Reshaping a nanobody against an Alcaligenes hydrolase

The target, an alpha/beta hydrolase from Alcaligenes: MTSSLPWGGSEGAVIVHLLAAQTSYLDAVVSFNGGGRWFQDDVLYSVSVEAMPAADKKAMLEGLGDFLKQAKAGLDTDMSQHGRDWWQQMLNLDQADVLRKIGIPALVIQSGRDTSVSPQAAAQMLVQVDNPHLVRRTYPDLDHGMNQPDGSSAMPQVVGDIAQWLNQLKRGTP

The starting nanobody: EVQLVESGGGVVQPGGSLRLSCVASRITDSLPVMAWYRQTPGNQRDWLATIIGNIKQIYADSVKGRFTVSRDNAKNTVYLQMNSLRPEDTALYYCRDYLGGYWGQGTLVTVSS

The site was largely helical, with hydrophobic target residues such as V43, M60, L64, F67 and W87 and acidic ones such as E50 and D78. The binder met it with all three CDR loops and part of its framework. Numbering runs sequentially along each chain, without an antibody scheme. All structures and binding effects here were computed, not observed. Edits always name binder residues, and each design was built on and compared with the best so far, called the working design.

The first design, I27W+D29H+P32W+I52W, scored below the starting nanobody. In CDR1, H29 traded a hydrogen bond with target S80 for one with H82, while W32 kept proline's contacts with target F67, M79 and W87 and added others. W52 in CDR2 covered the same residues as isoleucine, and W27 found no lasting partner. The pose shifted, perhaps to accommodate the extra bulk.

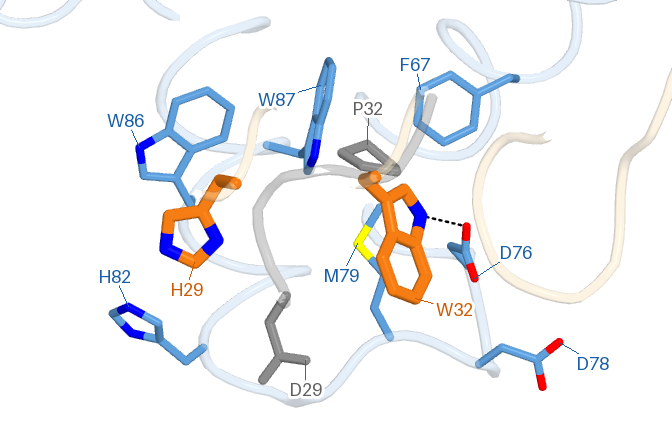
P32W and D29H near target F67, H82 and W87, with old side chains gray, new ones orange and target residues blue. Dashes in these pictures mark polar contacts in a single prediction; the text follows the consensus of the predictions, so the two can differ.

P32K+Y98K was predicted to be deleterious. K98 in CDR3 formed a salt bridge with target E50 but gave up tyrosine's packing on V47 and M60, and K32 lost target F67 and M79 as the binder moved. The new charge pair probably could not repay the lost hydrophobic contact.

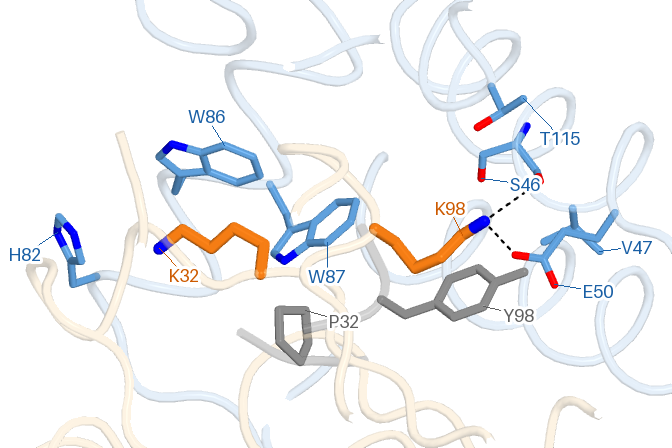
Y98K and P32K with target S46, V47, E50, W86 and W87.

With G53S+G101R, the modelled interface improved. Glycine 101 in CDR3 had made no stable contact, whereas arginine lay against target S116 and hydrogen-bonded to its side chain and backbone. S53, like the glycine before it, only grazed the target, making R101 the likelier contributor. This became the working design.

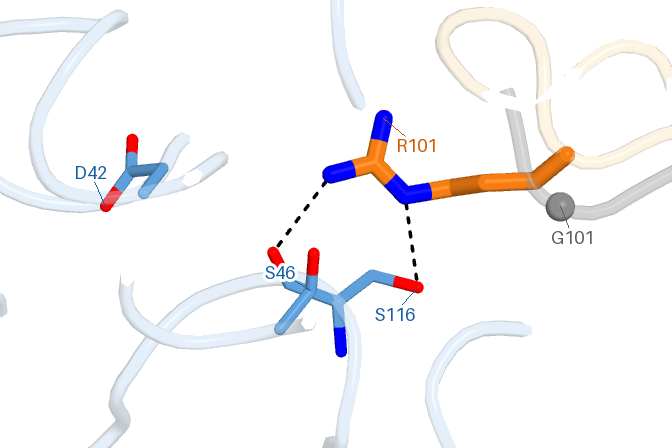
G101R with target D42, S46 and S116.

S30G+I52L+L99F+G100R scored above that design, and all four edits were carried forward. In CDR3, L99 had touched target V43 and W87; phenylalanine kept both and reached F39, F67, L68 and L91, suggesting that the larger ring filled a hydrophobic pocket better. R100 added packing on target W87 and a salt bridge with E11. G30 made only glancing contact, and L52 stayed on target G63 and F67. No edit was tested alone, so the credit is shared.

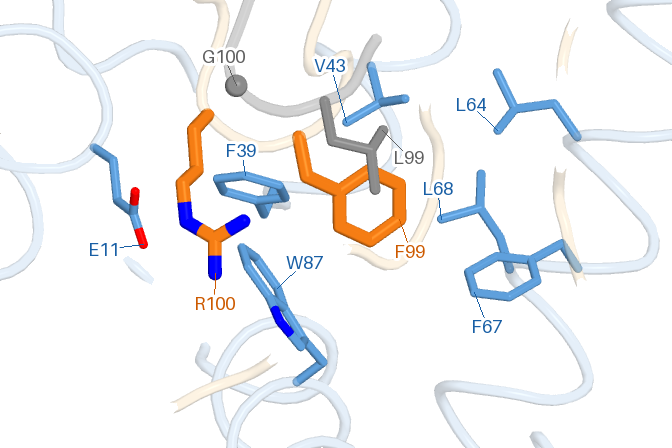
L99F and G100R with target E11, F39, V43, F67, L68 and W87.

The predicted effect of T28F+G30R+V33W+R100K was strongly negative. R30 picked up a salt bridge with target E11, but K100 lost arginine's hold on both E11 and W87, and F28 made no lasting contact. W33 left target F67 and spread toward V43, V47 and M60. The pose shifted, possibly because tryptophan was too large for valine's place in CDR1.

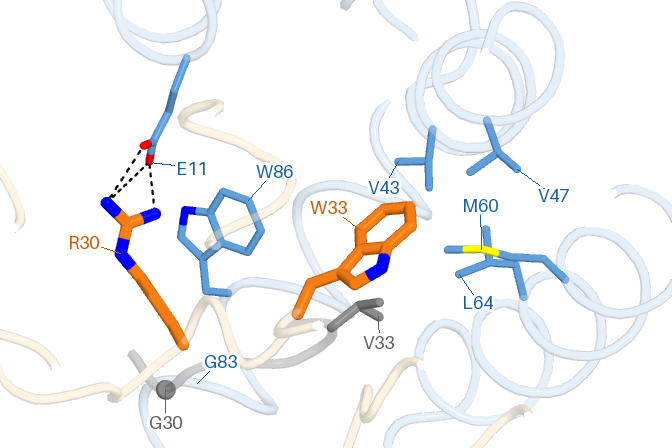
V33W and G30R with target E11, V43, V47, M60, L64 and W86.

D29Q+Y59A was predicted to be neutral, and the working design stayed as it was. Glutamine removed a negative charge near target E11 while preserving the packing on W86 and the backbone hydrogen bond to W87. Binder position 59 barely reached the target either way. Any electrostatic relief may have been offset elsewhere, as the binder lost polar contacts with target D78.

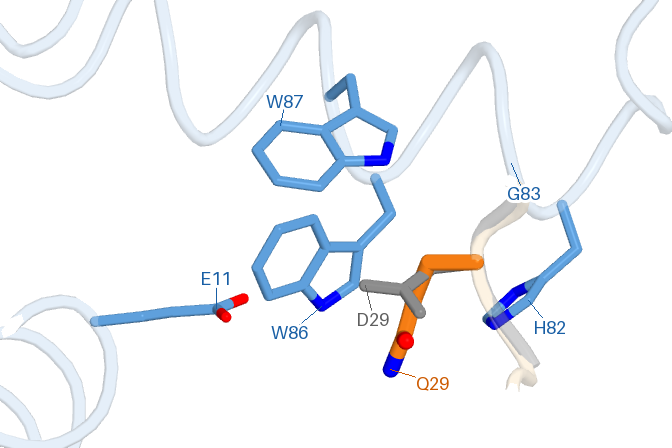
D29Q with target E11, W86 and W87.

D29S+S53G+Q57I+Y102V was predicted to be beneficial and became the working design. Serine also removed the charge near target E11 while keeping the W86 and W87 contacts, and binder L52 regained target L64. Position 53 returned to glycine, and neither 57 nor 102 had a steady partner before or after. Since glutamine had removed the same charge without a net gain, the contacts do not fully explain this result.

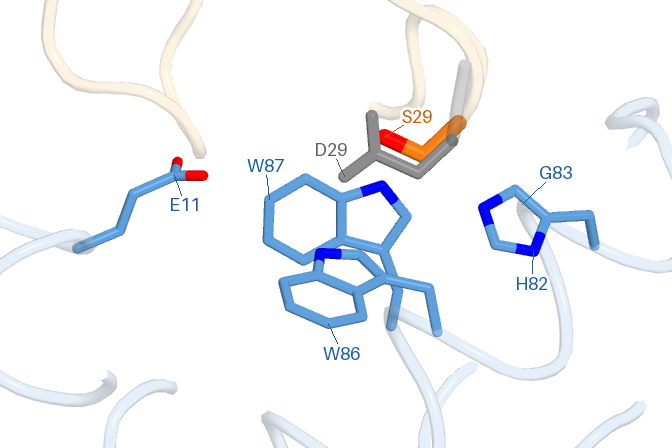
D29S with target E11, W86 and W87.

The modelled interface deteriorated with S29D+V33F+R100Q+R101G, and the binder adopted a different pose. By now R101 had been hydrogen-bonding to target S10 and lying against F39, S116, V117 and H144; glycine managed only a backbone bond to S116. Q100 lost target W87, F33 exchanged F67 for V43, and D29 put a negative charge back near E11. Removing both long arginines plausibly loosened CDR3.

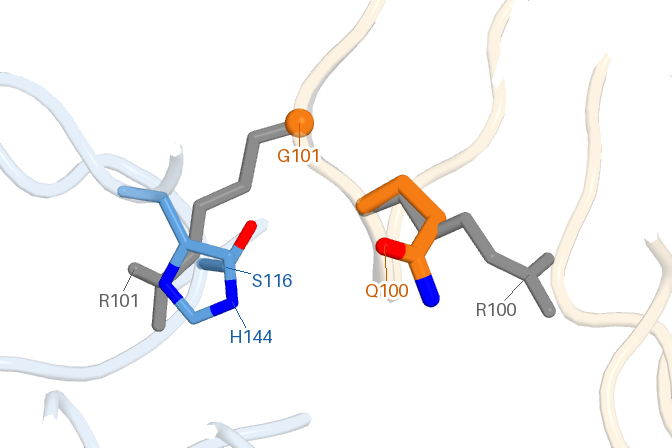
R101G and R100Q with target S116 and H144, the old binder laid onto the new pose.

N54Q+Y59R+F99Y+R101I scored far below the working design. Y99 kept target F39 and W87 but lost V43, F67, L68 and L91, as might be expected if its hydroxyl suited the nonpolar pocket poorly. I101 retained only target S116, without a hydrogen bond. In CDR2, Q54 still rested on target D78 and R59 merely brushed D56, so the CDR3 edits were the likelier cause.

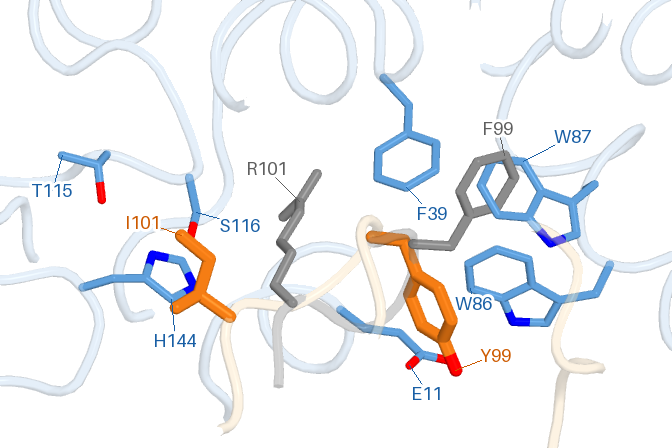
F99Y and R101I with target F39, W86, W87, S116 and H144.

T28I+T50L+Y59I+R96K scored level with the working design and was not kept. Lysine preserved the salt bridge from CDR3 position 96 to target E50, and L50 sat on target M60 as threonine had. I28 gained packing on target H82, while I59 stayed out of contact. Similar chemistry seemed to do similar work.

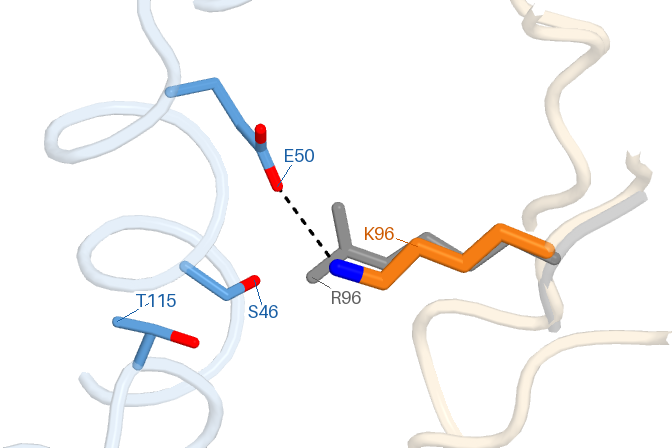
R96K with target S46, E50 and T115.

For P32N+T50V+N54D+Y59G, the predicted effect was negative. N32 replaced proline's packing on target F67, M79 and W87 with a hydrogen bond to W87, and neighbouring S29 lost its contacts. D54 set an acid beside target D78, a probable repulsion. V50 still met target M60, and G59 hardly engaged.

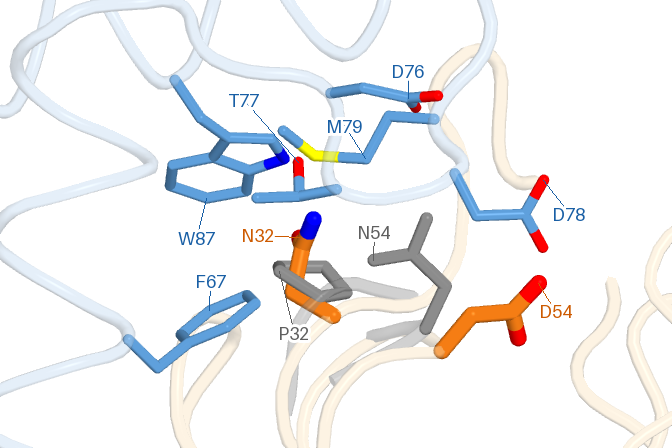
P32N and N54D with target F67, D78, M79 and W87.

T50I+L52K+I55P+Y59Q was predicted to be damaging. K52 kept target F67 but lost G63 and L64, P55 gave up F67, and both I50 and the unedited I58 came off target M60. Q59 remained out of contact. CDR2 had apparently lost much of the nonpolar surface it presented to this helix.

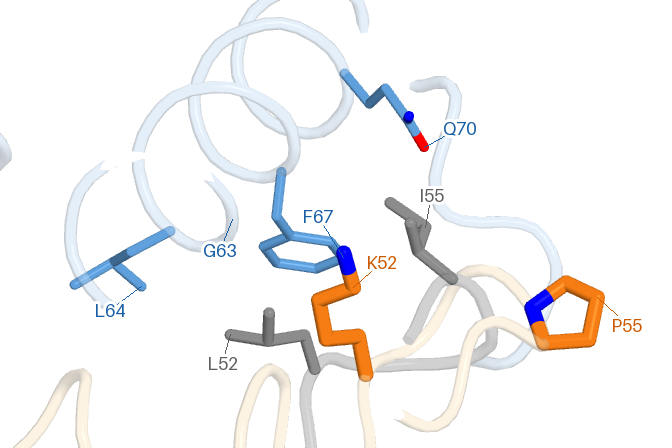
L52K and I55P with target G63, L64, F67 and Q70.

With L31E+I58L+Y59N+F99Q, the modelled interface deteriorated sharply. Q99 touched only target W86 and W87, leaving the pocket that phenylalanine had occupied. The pose shifted, and binder P32 lost target F67 and W87. E31 gained hydrogen bonds to target S80, L58 stayed on M60 and N59 remained free, but these apparently could not make up for the lost packing.

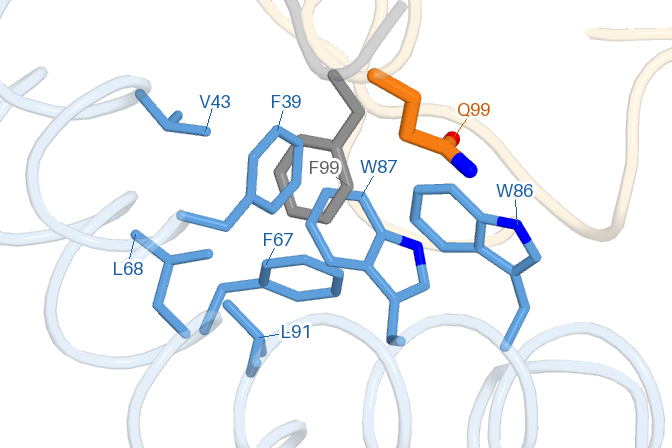
F99Q with target F39, V43, F67, L68, W87 and L91.

P32V+R96E scored far below the working design, and no reliable pose emerged, so the new contacts are unknown. Glutamate replaced the binder's salt-bridge partner for target E50 with a like charge, and valine removed the rigid proline from CDR1. Either could have contributed.

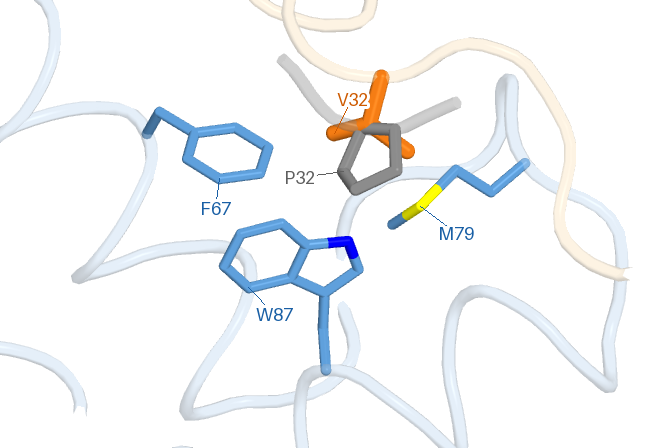
P32V with target F67, M79 and W87.

L31I+L52Y+I55K+F99D was predicted to be strongly deleterious. Of phenylalanine's partners, D99 retained only target W87, consistent with the high cost of burying a charge. Binder R100 and R101 lost packing too. Y52 kept leucine's contacts and added a hydrogen bond to the backbone of target M60, K55 moved from target F67 to D78, and I31 had no steady partner.

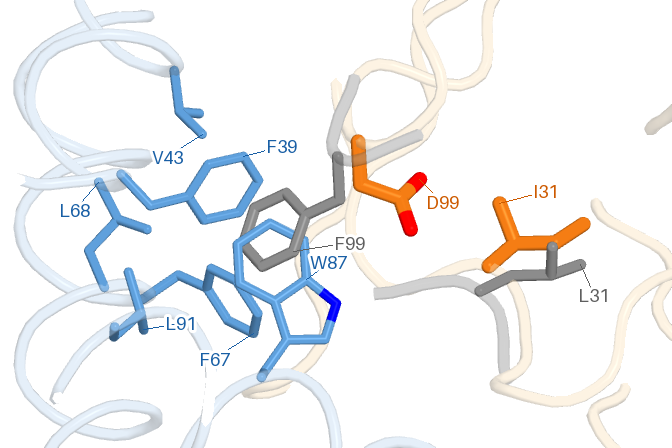
F99D and L31I with target F39, V43, F67, L68, W87 and L91.

The best design overall was the seventh, carrying D29S+S30G+I52L+Q57I+L99F+G100R+G101R+Y102V. It scored far above the start, with a confidently predicted interface.

Its sequence: EVQLVESGGGVVQPGGSLRLSCVASRITSGLPVMAWYRQTPGNQRDWLATILGNIKIIYADSVKGRFTVSRDNAKNTVYLQMNSLRPEDTALYYCRDYFRRVWGQGTLVTVSS

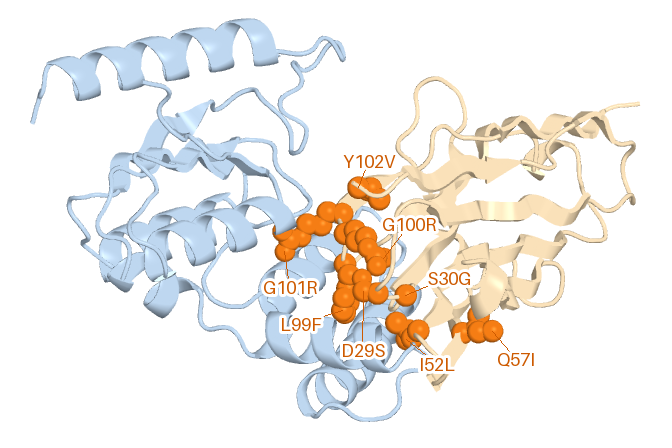
The final complex, with the target pale blue, the binder pale orange and side chains that differ from the start as orange spheres.

Against this target, the predictions favor a hydrophobic centre with polar contacts around it. Binder F99 fits among target F39, V43, F67, L68, W87 and L91. Compact nonpolar residues at binder 32, 33, 52, 55 and 58 cover the target's M60 to F67 stretch and its surroundings, helped by the binder's aromatic W47 and Y98. At the edges, the models favor arginine at 100 and 101, a positive charge at 96 facing target E50, and a small neutral residue at 29. They disfavor polar groups at 99, bulky rings at 33, replacing P32, trading packing for lysines, and acids facing target E50 or D78. Because edits always came in groups, each of these preferences remains an inference.